Designing a minibinder against a BON domain-containing protein

The target is a BON domain-containing protein from Curtobacterium.

Target sequence: MHRPLLTAHTVDTVTERWFTSAALDATGLIASLRIDEERIVLSGDTGCHAERTLALEIAEEVAGSGAVRNEITIRPLRVGADDTDGTVTARAAAALDALPGGDAITVTVLDHVATLHGVVPDVATRVASHAAVARTEGVHFVDNRVTVDDRPAL

Starting binder: NPRDRVIRRYLFILSREDREGVERVLAFFEELRERLPSDGSLVLTMRISKDFFYNIIEIELEVPR

Here is the predicted structure of the unmutated complex.
């Protein structure tokens, strides 16, 4: 098994890969390289364990197994006074309405799980929709089923 | 004082589309890396994060603790 040298490009590649992932809110994530260490350090936060695991898997694919230290934390759950399914759905829908292209996406929240459906023209819109809903108060997990109309390469 | 260890900090905020600008900053980091003293007296750190509009790249040169 070979290991690529850890360079500035390794760090940039990790962050670019995070941003193209459909299942990851990458806006809170940081990748770091300290020259006297042989590892890339991941820090910041995600909304759930599944996203933290995915962020780690992406970084290991880029940097090599054992070349990553995972310091990502998971955002604490917040319980709002009015966290009915309808209220949380309305909050998530409002977050999508604030996005360019968000009108192509439908969200439903059930028991703090937000499910997204729609067809959008690019990966950036899918990523933004995931992030906006993931950070919505009362949403604890995002099941992102939004598809991109066509061209996966960016 | 945490700042006593950092002797230079560079912060670059570049449009997401500015790939040439990002490449120049990555090259700048590697140039600094090559010019570090071999005795380990100085350490270089890069941190990258991105949001929907920007690449945010921070480079720190510091005396290790």

All structures and binding outcomes here are computed predictions, not measurements.

1. L44Q edits the binder's second strand, where Leu44 lies against target Ile35 and shares a backbone hydrogen bond with it. The predicted effect is strongly negative, so the starting design remains the parent. The mutant cannot be placed reliably on the target. Glutamine can make the same backbone bond, so the likely problem is a polar amide in a hydrophobic contact.

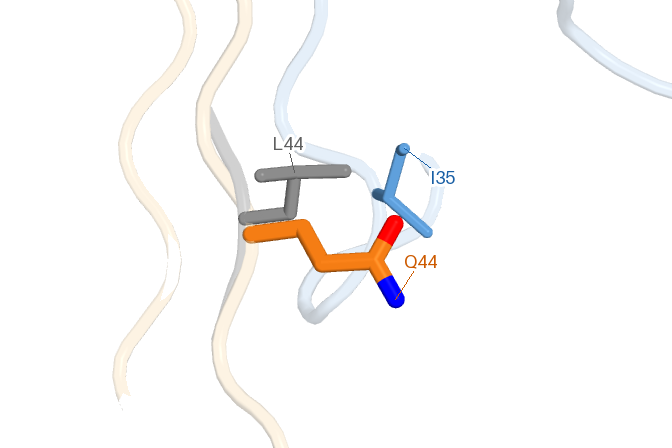
L44Q beside target Ile35, with the old side chain gray, the new one orange and target residues blue. Only one of the repeated predictions is pictured each time, with dashes for its possible hydrogen bonds; some don't hold up in repeat predictions, and the text doesn't count them.

2. F29Y adds a hydroxyl to Phe29, which sits in the binder's first helix and touches target Ala8 and Ile35. The mutant ranks far worse and is dropped. No dependable binding arrangement emerges, perhaps because this nonpolar patch offers the hydroxyl neither room nor a partner.

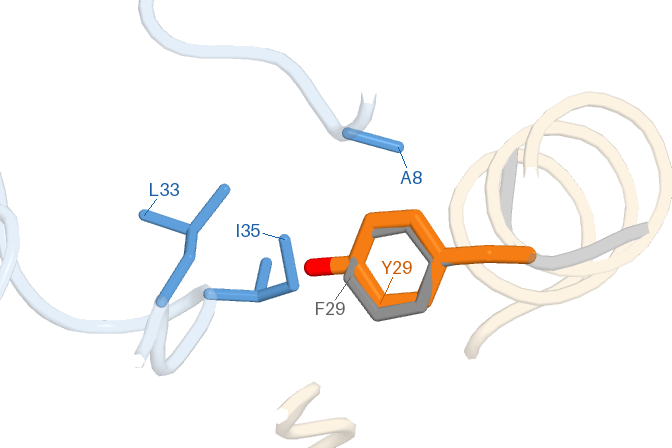
F29Y with target Ala8, Leu33 and Ile35.

3. R19Y replaces an arginine in the same helix that forms salt bridges with target Asp12 and Glu16. It ranks far below the parent, which stays. The model finds no convincing placement, plausibly because neutral tyrosine cannot pair with the target helix's acidic face as arginine does.

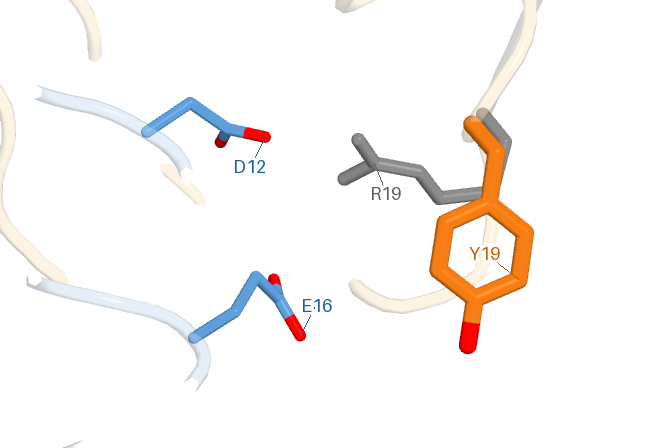
R19Y with target Asp12 and Glu16.

4. G21D changes a glycine in the binder's first helix that has no consistent target contact. The predicted effect is positive, and this mutant becomes the parent. Asp21 has no consistent contact either, so the interface does not explain the gain. Replacing a flexible glycine may steady the helix.

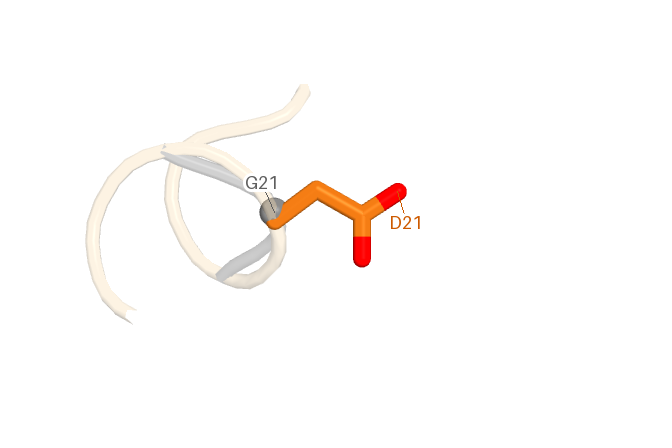
G21D, with no target residue near enough to draw.

5. F52G removes a ring from a binder loop that only grazes target Phe19. The mutant ranks better, and the edit is carried forward. Gly52 sits lightly by target Phe19, Ala124 and Val127, and the binder shifts. Its Leu42 takes over from Leu44 as the backbone partner of target Ile35 and also packs against that residue, suggesting that the strand slides by two positions. Binder Phe29 gains target Leu33, while binder Arg19 loses its bridge to target Glu16 and binder Val43 leaves target Asp36. A smaller, more flexible loop residue may be what permits this new seating.

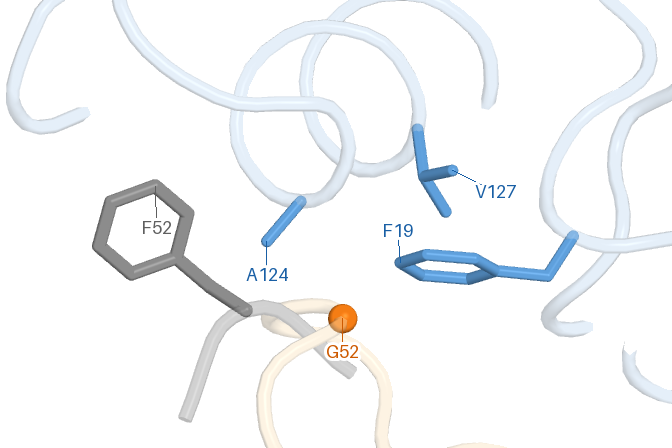
F52G with target Phe19, Ala124 and Val127.

6. F53R edits the next loop residue, which rests on target Ala124. The predicted effect is positive, making this the new parent. Arg53 keeps the same contact, so no added interaction accounts for the result. A charged tip may suit a partly exposed site better than a phenyl ring.

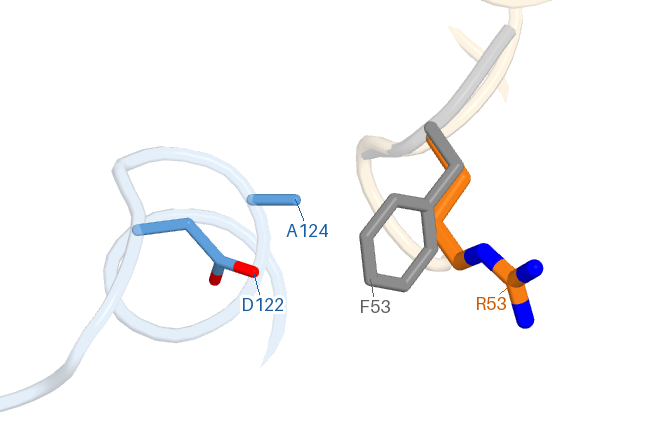
F53R with target Asp122 and Ala124.

7. R33Y replaces a first-helix arginine that hydrogen bonds to the backbone of target Leu6 and leans on target Ile35. The ranking is about level, and the parent stays. Tyr33 keeps the Ile35 contact without the hydrogen bond, while binder Glu30 and Leu36 lose their packing against target Ala8 and Ile35, respectively. These interactions appear dispensable.

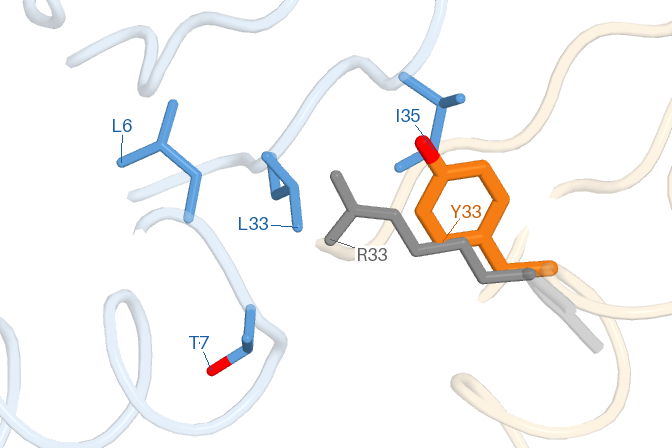
R33Y with target Leu6, Thr7, Leu33 and Ile35.

8. T45D puts a charge on the binder's second strand, where Thr45 hydrogen bonds to target Ser32. The predicted effect is neutral, and the edit is not kept. Asp45 preserves that bond and touches target Ile30, while binder Met46 and Ile48 reach target Thr15. Either polar side chain seems able to satisfy the serine.

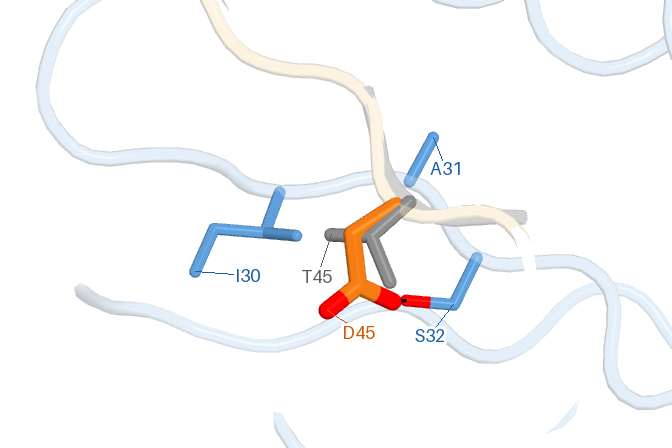
T45D with target Ile30, Ala31 and Ser32.

9. R16W edits a binder loop arginine that forms a salt bridge with target Glu16 and lies against target Phe19. The mutant ranks alongside the parent and does not replace it. Trp16 covers target Thr15, Glu16 and Phe19, and binder Ile48 also meets Thr15. Broader packing may offset the lost charge pair.

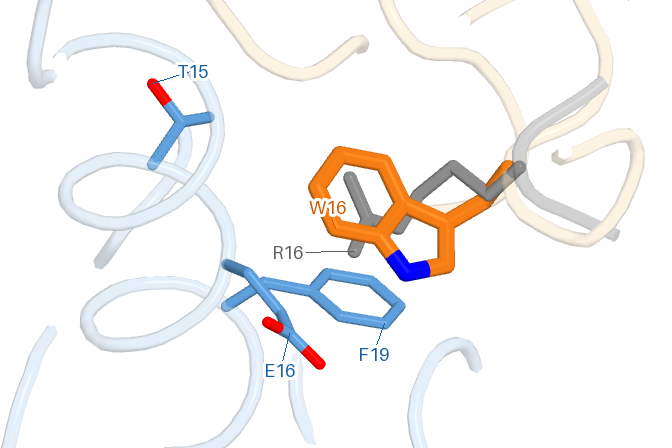
R16W with target Thr15, Glu16 and Phe19.

10. L44M returns to binder Leu44, which since the shift touches target Ala8 and Val11 and pairs with the backbone of target Leu33. The ranking hardly moves, so leucine stays. Met44 keeps all these contacts, and binder Met46 gains target Thr15. This fits a need for hydrophobicity here, although glutamine was tested only in the earlier strand alignment.

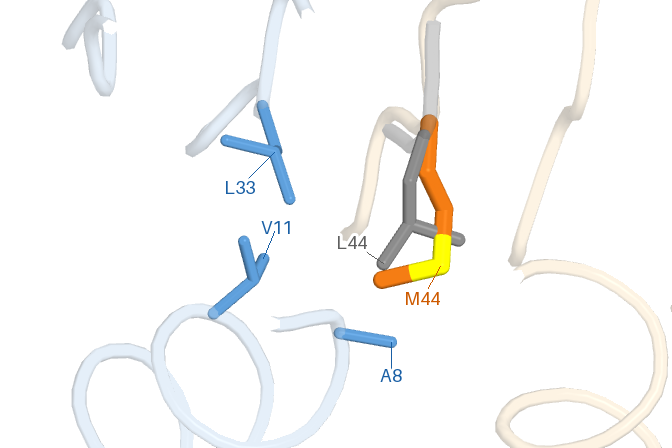
L44M with target Ala8, Val11 and Leu33.

11. K50Q neutralizes a binder loop lysine that sits near the like charge of target Arg135. There is no clear predicted effect, and the parent is retained. Gln50 merely brushes target Thr27, Ala128 and Arg135. Any repulsion it relieves is probably weak.

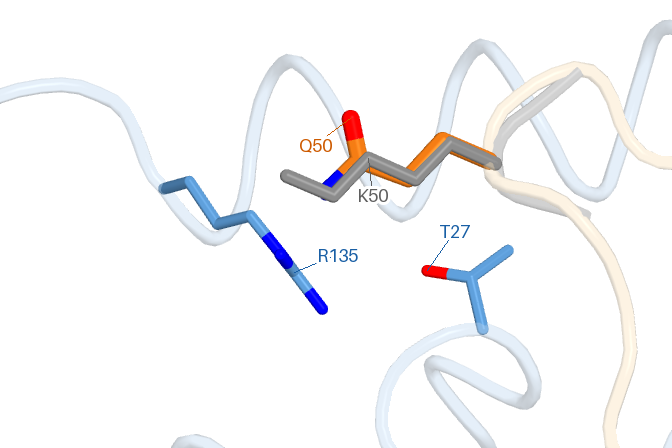
K50Q with target Thr27 and Arg135.

12. R33A trims binder Arg33, the partner of target Ile35 and the Leu6 backbone, to a methyl group. The mutant ranks about the same and is set aside. Ala33 loses the hydrogen bond but still touches Ile35. Together with the tyrosine result, this suggests that neither the bond nor the charge matters much.

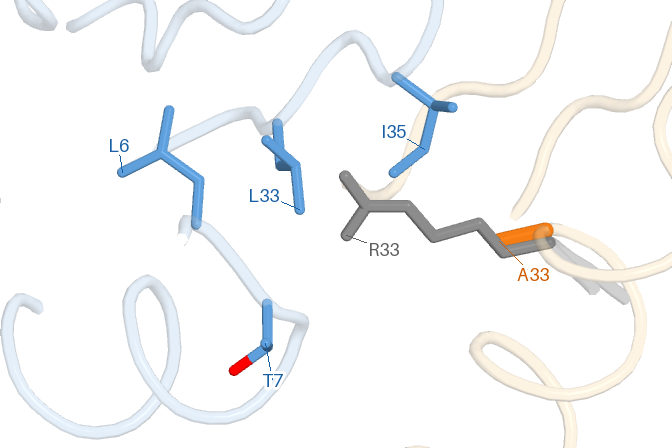
R33A with target Leu6, Thr7, Leu33 and Ile35.

13. F29K swaps in lysine for the binder ring now nestled against target Ala8, Leu33 and Ile35. The predicted effect is sharply negative, and phenylalanine stays. The mutant has no reliable docked position, probably because burying a charge here is costly. Since tyrosine also fares badly, the patch seems intolerant of polar groups.

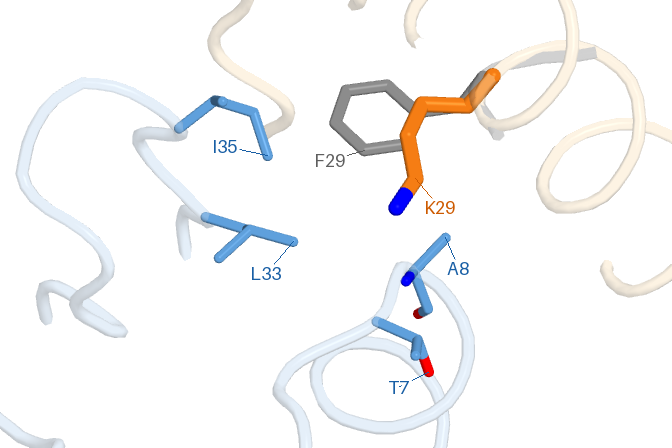
F29K with target Thr7, Ala8, Leu33 and Ile35.

14. D51F replaces a binder loop aspartate in faint contact with target Ala124 and Ala128. It ranks far worse and is discarded. Phe51 only skims target Thr27, and the binder moves. Its Leu42 loses both backbone bond and packing with target Ile35, and its Leu44 leaves target Ala8. Binder Met46 now meets target Ala8 and pairs with target Leu33, while binder Ile48 reaches target Val11. This resembles the starting alignment, so a bulky ring in this loop may disfavor the newer seating.

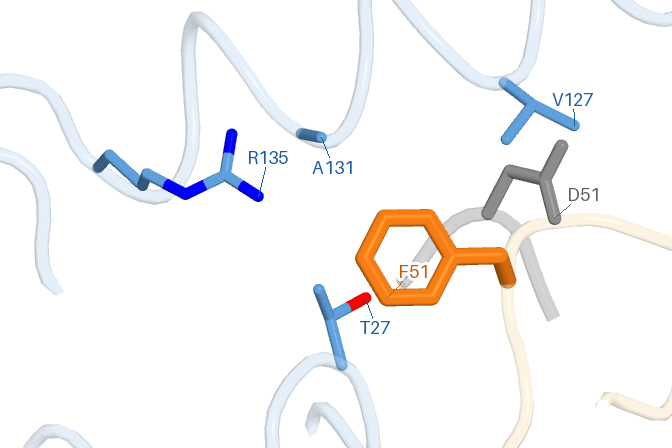
D51F with target Thr27, Val127, Ala131 and Arg135.

15. M46I edits a second-strand residue that contacts target Val11 and Asp12 and pairs with the backbone of target Ala31. The predicted effect is negligible, leaving the parent in place. Ile46 holds these interactions and adds target Thr15. Either hydrophobic shape apparently fills the space adequately.

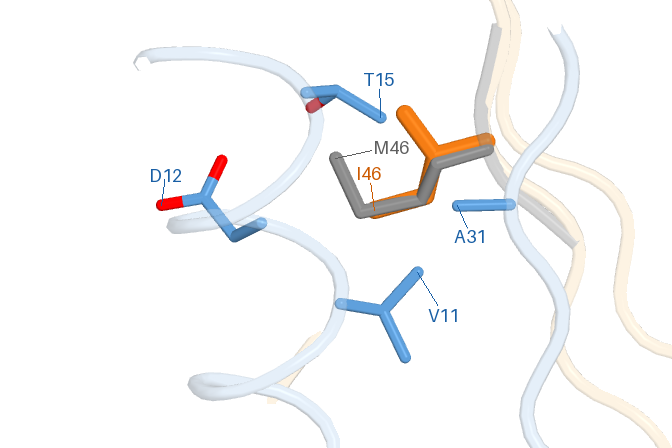
M46I with target Val11, Asp12, Thr15 and Ala31.

16. L26I moves the branch point of a first-helix side chain lying against target Ala8, His9 and Asp12. The mutant roughly ties with the parent and is not adopted. Ile26 loses the Asp12 contact, binder Glu30 and Leu44 stop packing against target Ala8, and binder Met46 gains target Thr15. The remaining cover over Ala8 and His9 seems sufficient.

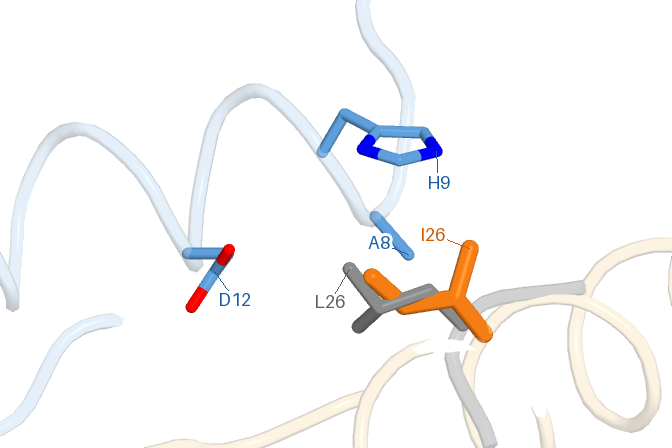
L26I with target Ala8, His9 and Asp12.

17. E30D shortens a first-helix glutamate that touches target Thr7 and Ala8 and hydrogen bonds to the Ala8 backbone. The ranking is essentially unchanged, and glutamate stays. Asp30 scarcely reaches Ala8, which implies that the longer side chain's contacts contribute little.

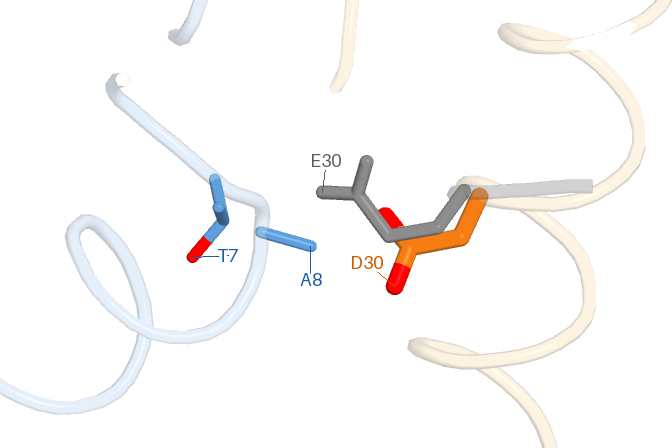
E30D with target Thr7 and Ala8.

The best design carries G21D, F52G and F53R. It ranks far better than the start and has a confidently predicted interface.

Final binder: NPRDRVIRRYLFILSREDREDVERVLAFFEELRERLPSDGSLVLTMRISKDGRYNIIEIELEVPR

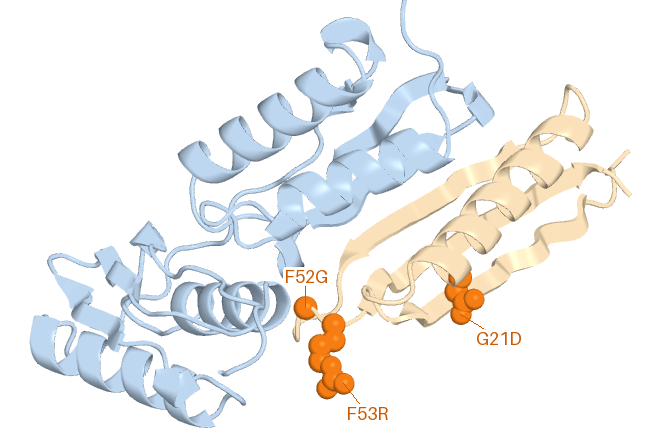
The final complex, with the target pale blue, the binder pale orange and side chains that differ from the start as orange spheres.

On this target, the predictions favor a binder strand paired with the target's strand, alongside a helix covering the adjacent hydrophobic patch. Binder Leu42, Leu44 and Met46 make backbone bonds to target Ile35, Leu33 and Ala31, respectively. Hydrophobic side chains suit these positions, with methionine tolerated at 44 and isoleucine at 46. On the binder helix, the predictions favor phenylalanine at 29 against target Ala8, Leu33 and Ile35, and arginine at 19 facing target Asp12. Leucine and isoleucine both serve at 26.

The predicted gains come from outside this core: aspartate at binder position 21, and glycine and arginine in place of the loop phenylalanines at 52 and 53. Binder positions 16, 30, 33, 45 and 50 accept the substitutions tried without improving. The edits to avoid are those that put a polar or charged group at 29, remove the positive charge at 19, add a bulky aromatic at 51 or, at least in the starting alignment, make 44 polar.